# Side-chain changes in a minibinder against a Yersinia tail fiber assembly protein

The target is a tail fiber assembly protein from Yersinia.

Target sequence: MNAVLGFKNSVLHVDLGTQYQNAAKNLETGEWLDGNWIETSGPTTADIEHARAFHIAAANTEKSTLMSHASNMIDALSDEIEGLEEGGDDVSDKLRSDLKAWKQYRVKVKNINVSLSPDIEWPVVPE

Starting minibinder: SPLVVARDEDGNVIGTITRDDDGNYVAKVILDDDGNSVTPTLSSKRDAIMMLLIMLRIRERINR

Backbone model:
């Protein structure tokens, strides 16, 4: 079974266990991904624990992704600066500033406490 | 064969959900043109769909 997913201004909702009041919705079409909408009487303790575990897993995934991306950018910028220096060329203030910004960003991401999920303020990605 | 395929506006596959040999769901998103990807594994189809949506938003944010 195949489905096509597209995102503009989409709102991601996480269902608390077997009750689907906040299932994911395609904001362009208004359609629910699973097609079922069930009234709930409120989550059980197991539902709450499952939702918390999922939010922590999602935050760990985001943290790992951002760390990898920042490391790739830092490696690329460091290699560019090293190549210019070995060739006797000047290194621009922008290259040095960009490298510093990505290093500072990576430190901020590394220090994110995923146990605070979903209430996490992710650092702004450098340009 | 993937259970779910996510495509961008040009039709390129940018994410999938597959099922592994243990019956778990593997969500994959291609983050950039170099083919770097993230592949978390989830125990339910619903969790995998939600994780795929989150990963697609991460992809949008890092590629602004």
């Amino acid at each position: 079974m195949n489905a096509v997913l597209g995102f503009k201004n989409s709102v991601l909702h996480v269902d608390l266990g077997t009750q689907y009041q906040n299932a994911a919705k395609n904001l362009e079409t208004g359609e629910w991904l699973d097609g079922n909408w069930i009234e709930t009487s409120g989550p059980t303790t197991a539902d709450i624990e499952h939702a918390r575990a999922f939010h922590i897993a999602a935050a760990n995934t985001e943290k790992s992704t951002l760390m990898s991306h920042a490391s790739n950018m830092i490696d690329a910028l460091s290699d560019e600066i090293e190549g210019l220096e070995e060739g006797g060329d000047d290194v621009s203030d922008k290259l040095r500033s960009d490298l510093k910004a990505w290093k500072q960003y990576r430190v901020k991401v590394k220090n994110i406490n995923v146990s605070l999920s979903p209430d996490i303020e992710w650092p702004v990605v450098p340009e | 064969s993937p259970l779910v395929v996510a495509r961008d506006e040009d039709g390129n596959v940018i994410g999938t959900i597959t099922r592994d040999d243990d019956g778990n769901y593997v969500a994959k998103v291609i983050l950039d043109d170099d083919g770097n990807s993230v592949t978390p594994t989830l125990s339910s189809k619903r969790d995998a769909i939600m994780m795929l949506l989150i990963m697609l938003r991460i992809r949008e944010r890092i590629n602004r």

Every structure and every change in binding described here is a computational prediction, not an experimental observation.

1. What happens when the binder takes V38I/D47Q, in its fourth strand and its helix? The variant ranks worse than the starting design, which remains the current lead. Originally V38 rests against target T65, while D47 hydrogen-bonds to target H50 and lies against F54. The variant cannot be placed reliably on the target. Extra bulk at 38 or a longer, uncharged side chain at 47 could be responsible, but the pair does not separate them.

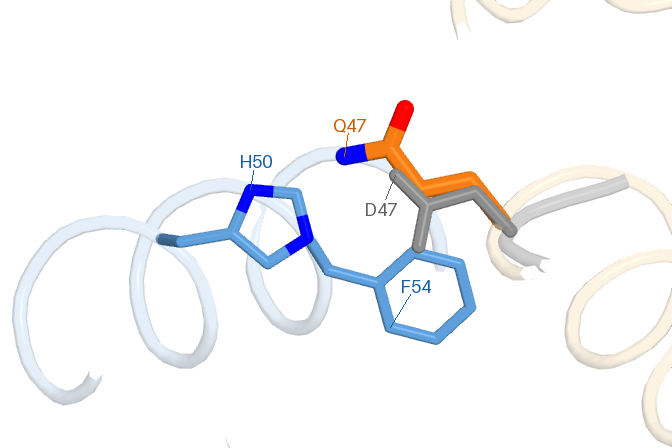
D47Q is shown with the variant laid onto the earlier pose, the old side chain in gray, the new one in orange, and target H50 and F54 in blue. In every panel, a dashed line is a polar contact in that particular model; the discussion ignores those that don't recur across predictions.

2. How does P40V, in the fourth strand, fare? It ranks far better and becomes the current lead. Proline only grazes target T61, whereas valine packs against it, and the binder shifts so that its L42 meets target F54. Valine suits a strand and restores the backbone NH that proline lacks, so the gain may reflect a more regular strand as well as closer packing.

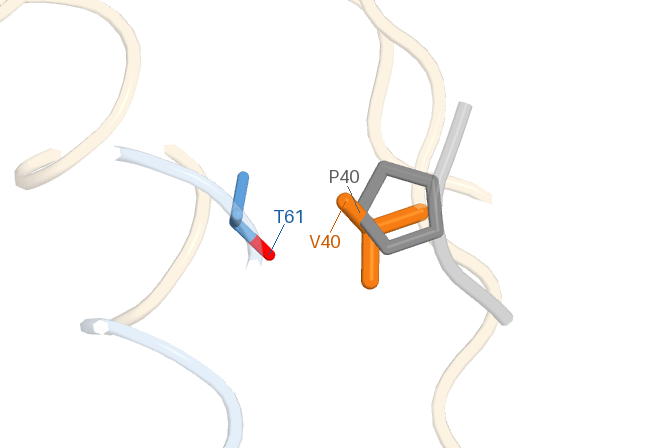
P40V is shown beside target T61.

3. Suppose we make L3V/M55E, in the first strand and the helix? This ranks far worse than the current lead. Beforehand, L3 brushes target L16 and M55 brushes target T61; afterward, no dependable binding position emerges. Such light contacts hardly explain so large a loss. A new charge or a smaller side chain might disturb the binder's own packing, though neither change can be singled out.

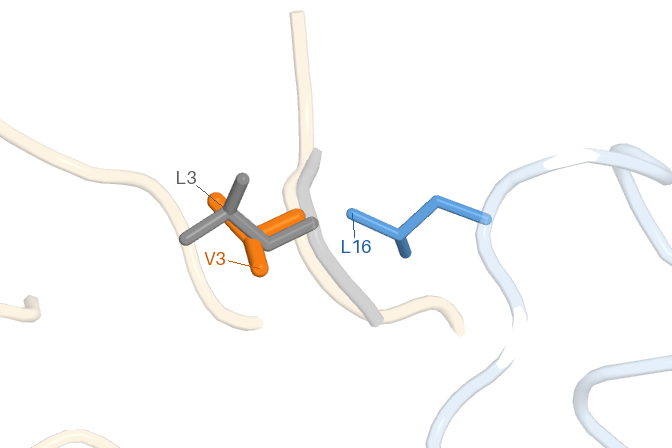
L3V appears near target L16, with the variant laid onto the earlier pose.

4. What about R46L, which trades a charge for a hydrophobic side chain early in the helix? The variant ranks better, and the change is carried forward with P40V. Arginine has no consistent partner on the target, while leucine, in a shifted pose, lightly touches target N22 and W32. A nonpolar group plausibly sits more comfortably at this partly aromatic edge, although the contacts are slight.

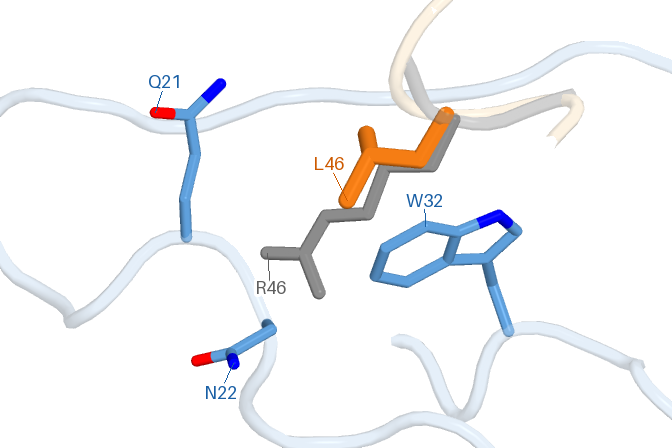
R46L appears with target Q21, N22 and W32, the old binder laid onto the new pose.

5. Where does V5T/I54V, in the first strand and the middle of the helix, leave us? It ranks better, so both changes join the current lead. Position 5 makes no lasting target contact just before or after the change. At binder position 54, isoleucine meets target F54, and the smaller valine meets both F54 and A58 as the pose adjusts. Trimming the side chain may let the helices settle together, but V5T could share the credit.

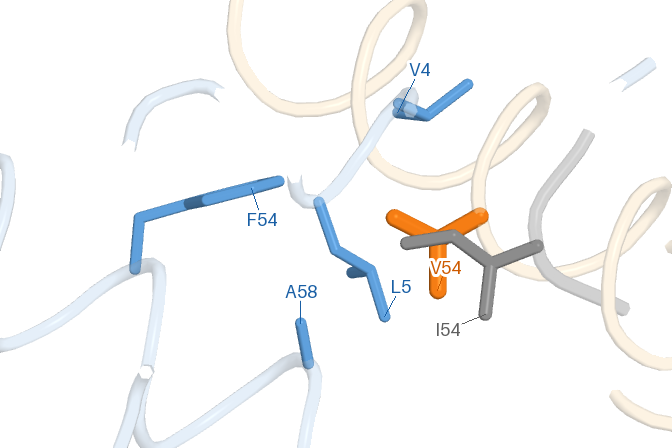
I54V is shown among target V4, L5, F54 and A58.

6. Does D47E, which keeps the charge and adds one methylene, make a difference? Yes, it ranks far worse. Aspartate hydrogen-bonds from the binder helix to target H50. With glutamate the binder moves, that bond is absent, and the side chain merely skims target F54. The likely lesson is that this site depends on reach and geometry, which a negative charge alone does not supply.

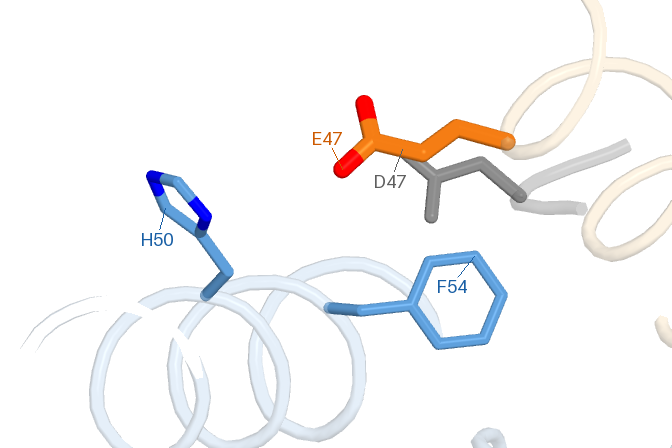
D47E is shown with target H50 and F54.

7. What would you expect from I17V/K45L, in the second strand and near the start of the helix? The ranking is about the same, and the current lead stays. Although the pose shifts, neither position holds a steady contact with the target in either form. Both appear to lie outside the working interface, where a lost methyl group or a lost charge may matter little.

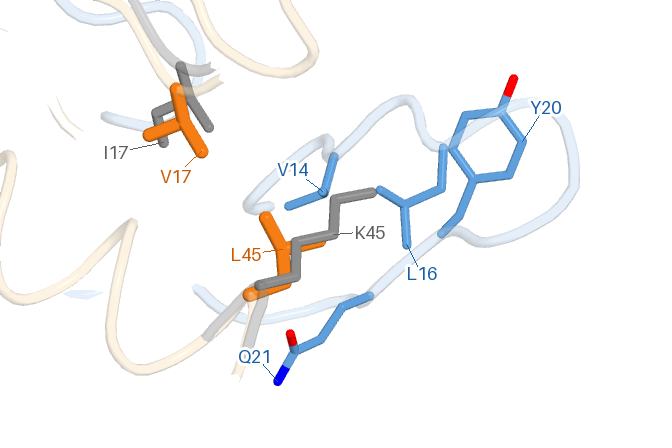
K45L and I17V are shown with target V14, L16, Y20 and Q21.

8. How does the helix respond to M50I, one hydrophobic residue for another? The result ranks far worse. Methionine lies against target F54, and isoleucine, in an altered pose, touches target L5 and L12 as well as F54. The added contacts do not explain the drop. Perhaps the rigid, beta-branched isoleucine forces a poorer overall fit where flexible methionine can adapt.

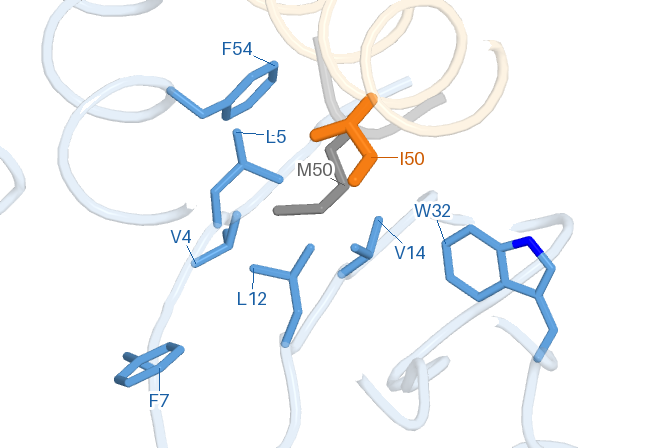
M50I is surrounded by target V4, L5, F7, L12, V14, W32 and F54.

9. And if we put I62Q at the far end of the helix? That variant ranks far worse than the current lead. Isoleucine nestles against target L66 and H69, while the glutamine variant has no trustworthy docked arrangement. Glutamine is generally comfortable in a helix, so the likelier problem is a polar amide where a leucine and a histidine ring offer a surface for nonpolar packing.

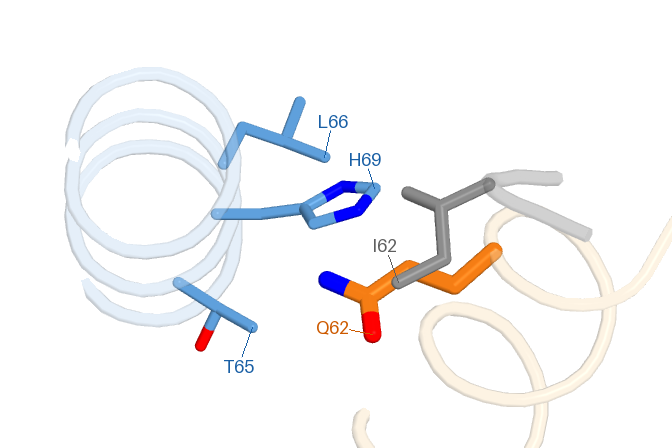
I62Q is shown beside target T65, L66 and H69.

10. What does E60P, late in the helix, do? It ranks far worse. Glutamate makes only glancing contact with target M1 and N2, yet with proline the binder's placement becomes uncertain. Proline cannot donate a backbone hydrogen bond and tends to bend or break helices. It probably disrupts the segment that presents binder I58, R61 and I62 to the target.

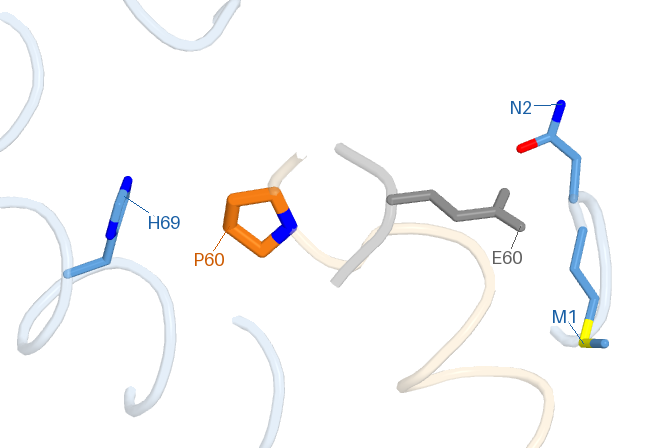
E60P appears with target M1, N2 and H69, the variant laid onto the earlier pose.

11. How much does L31S, a change in a binder loop, matter? Enough that the variant ranks worse. Leucine leans on target T65, but serine keeps no regular contact and the binder shifts. A short polar side chain presumably cannot cover the threonine's methyl group as leucine does, which suggests that this loop supplies useful packing alongside the helix.

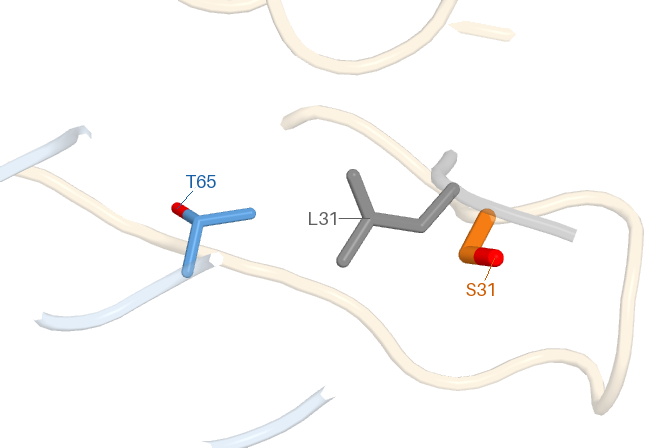
L31S is shown next to target T65.

12. What comes of L46E/D47E, two adjacent glutamates in the helix? The pair ranks far worse. In the current lead, L46 sits against target V14 and Y20, whereas E46 only brushes target L16. Here E47 keeps the hydrogen bond to target H50 and also packs against it, so that bond is not sufficient. A charge facing a hydrophobic patch is plausibly costly, but D47E alone already ranks far worse, leaving the share of L46E unknown.

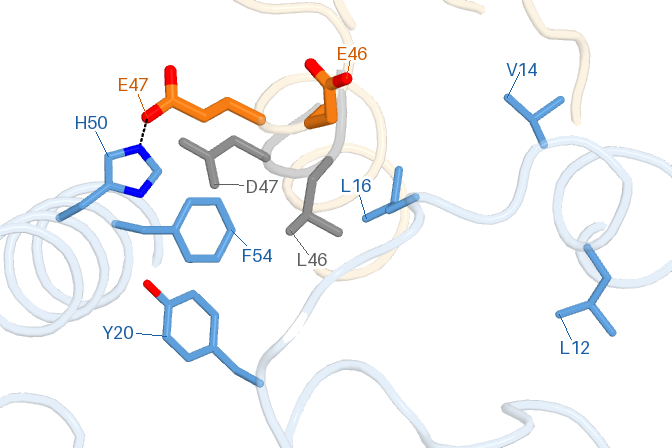
L46E and D47E are shown with target L12, V14, L16, Y20, H50 and F54.

13. Where does R61Y, near the end of the helix, land? It ranks worse than the current lead. Arginine forms a salt bridge with target E62. Tyrosine instead hydrogen-bonds to the backbone of target P123 and V125 and rests on V125, while the pose shifts and binder R57 takes over the pairing with E62. These new interactions apparently do not make up for the original arrangement, with its positive charge at position 61.

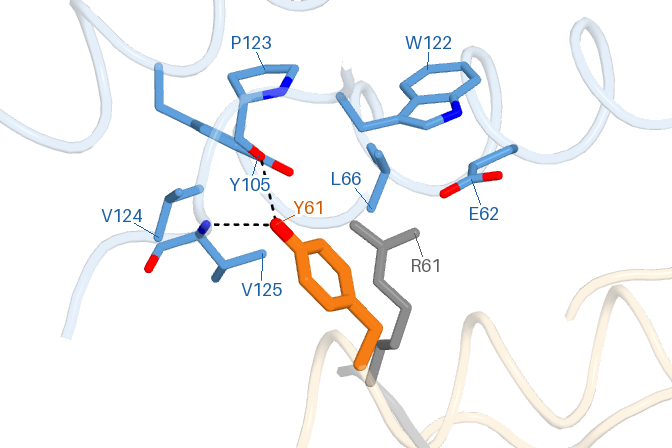
R61Y is shown among target E62, L66, Y105, W122, P123, V124 and V125.

14. What if the helix takes I62N, with a shorter amide than glutamine? This too ranks far worse. Isoleucine's packing against target L66 and H69 gives way to a complex that cannot be modelled with confidence. With amides of two lengths faring alike, the simplest inference is that this position needs hydrophobic character. Asparagine's low preference for helices may add to the cost.

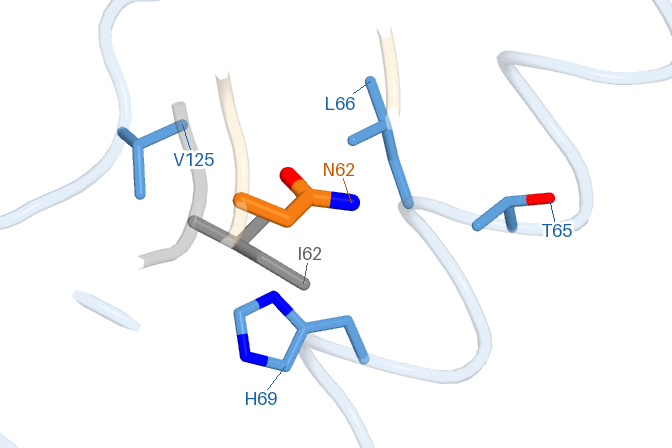
I62N appears with target T65, L66, H69 and V125.

15. How does the fourth strand take V38L? The variant ranks far worse. In the current lead, valine only grazes target T61 and T65. Leucine packs against both, but the binder moves and its V40 loses contact with target T61. The larger side chain seems to gain its own contacts at a neighbor's expense. That fits the earlier variant containing V38I, although a second change clouds that comparison.

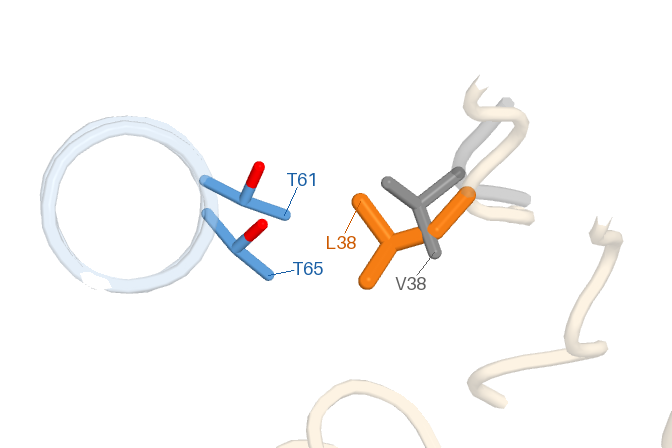
V38L is shown with target T61 and T65.

16. What follows from L56A, which shortens a side chain on the helix? It ranks worse. Neither leucine nor alanine has a persistent contact with the target, so direct contacts offer no explanation. The pose does shift, and one possibility is that leucine helps brace the helix against the rest of the binder.

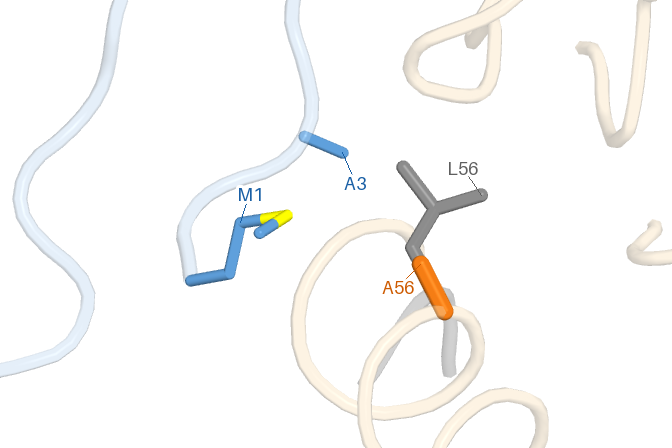
L56A is shown with target M1 and A3.

17. What would you predict for M51I, toward the middle of the helix? It ranks far worse than the current lead. Methionine spreads across target F54, A57, A58 and T61, and the isoleucine variant finds no convincing pose. A long, unbranched chain can plausibly lie along the shallow surface formed by the two alanines, while isoleucine has less reach and carries its bulk close to the backbone.

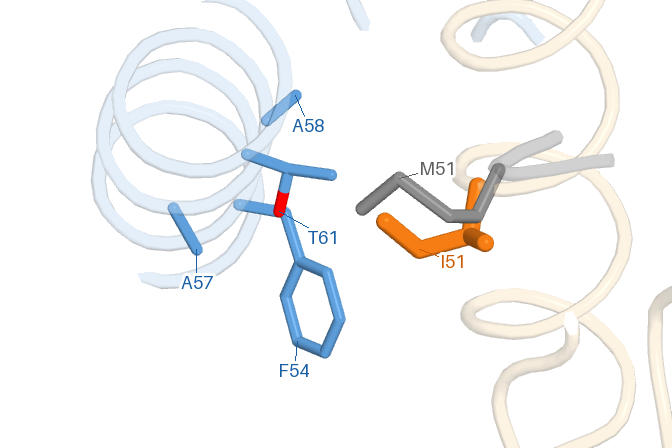
M51I appears with target F54, A57, A58 and T61, the variant laid onto the earlier pose.

18. Does K45I, near the start of the helix, move the ranking? It ranks about level with the current lead and is not kept. The pose changes, but isoleucine, like lysine, finds no regular partner on the target. The same residue that is so costly at binder positions 50 and 51 is tolerated here, probably because it has no target surface to fit.

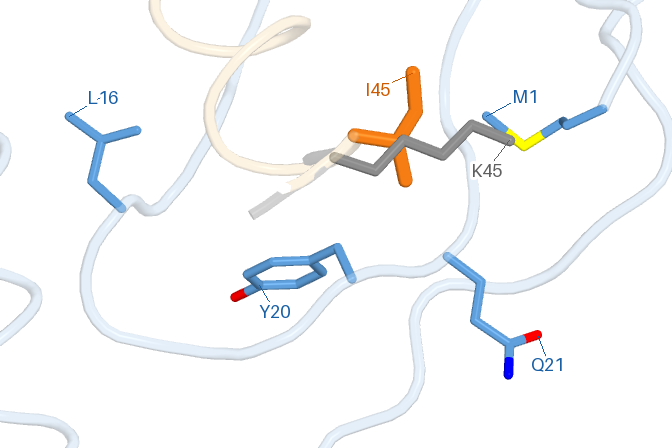
K45I is shown with target M1, L16, Y20 and Q21.

19. And what of K45L on its own? The ranking is essentially unchanged, and the current lead stands. Neither lysine nor leucine steadily engages the target from this helix position. The binder shifts and its I49 comes against target F7, with no evident benefit. All the variants at position 45 suggest that making it hydrophobic adds little to predicted binding.

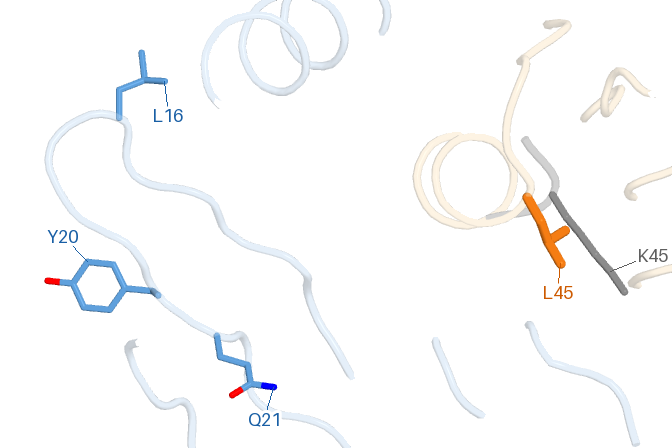
K45L is shown with target L16, Y20 and Q21.

The best design overall carries V5T/P40V/R46L/I54V. It ranks far better than the start, and its interface is predicted with confidence.

Final sequence: SPLVTARDEDGNVIGTITRDDDGNYVAKVILDDDGNSVTVTLSSKLDAIMMLLVMLRIRERINR

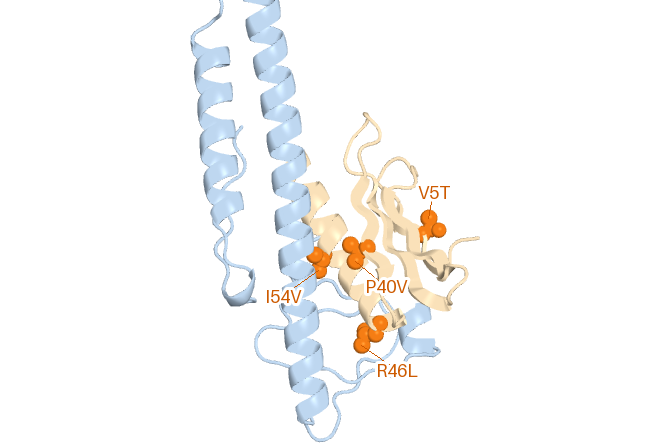
The whole final complex is shown with the target in pale blue, the binder in pale orange, and the side chains that differ from the start as orange spheres.

What, then, does this target want from a binder? The predictions favor a largely hydrophobic helix face laid along the target helix from H50 to H69. At its center, binder M50 meets target F54, and binder M51 covers target F54, A57, A58 and T61; both positions prefer flexible methionine to isoleucine. Binder V54 fits against target F54 and A58, though its benefit is seen only together with V5T. Farther along, binder I58 lies on target T61, E62 and T65, and a nonpolar I62 covers target L66 and H69.

Polar contacts flank that center, with a short aspartate at binder position 47 for target H50 and an arginine at 61 for target E62. Binder R64 also reaches the backbone of target V125 and P126, although no variant tests it. Around the edges, the predictions favor leucine at binder position 46 for target V14 and Y20, valine at 40 for target T61, and leucine at 31 for target T65.

In the binder, they argue against lengthening the side chains at 38 or 47, placing polar residues at 31 or 62, exchanging R61 for tyrosine, trimming L56 to alanine, and putting proline in the helix at 60. Added contacts alone do not earn a better ranking, and they seem to help only when the rest of the interface still fits.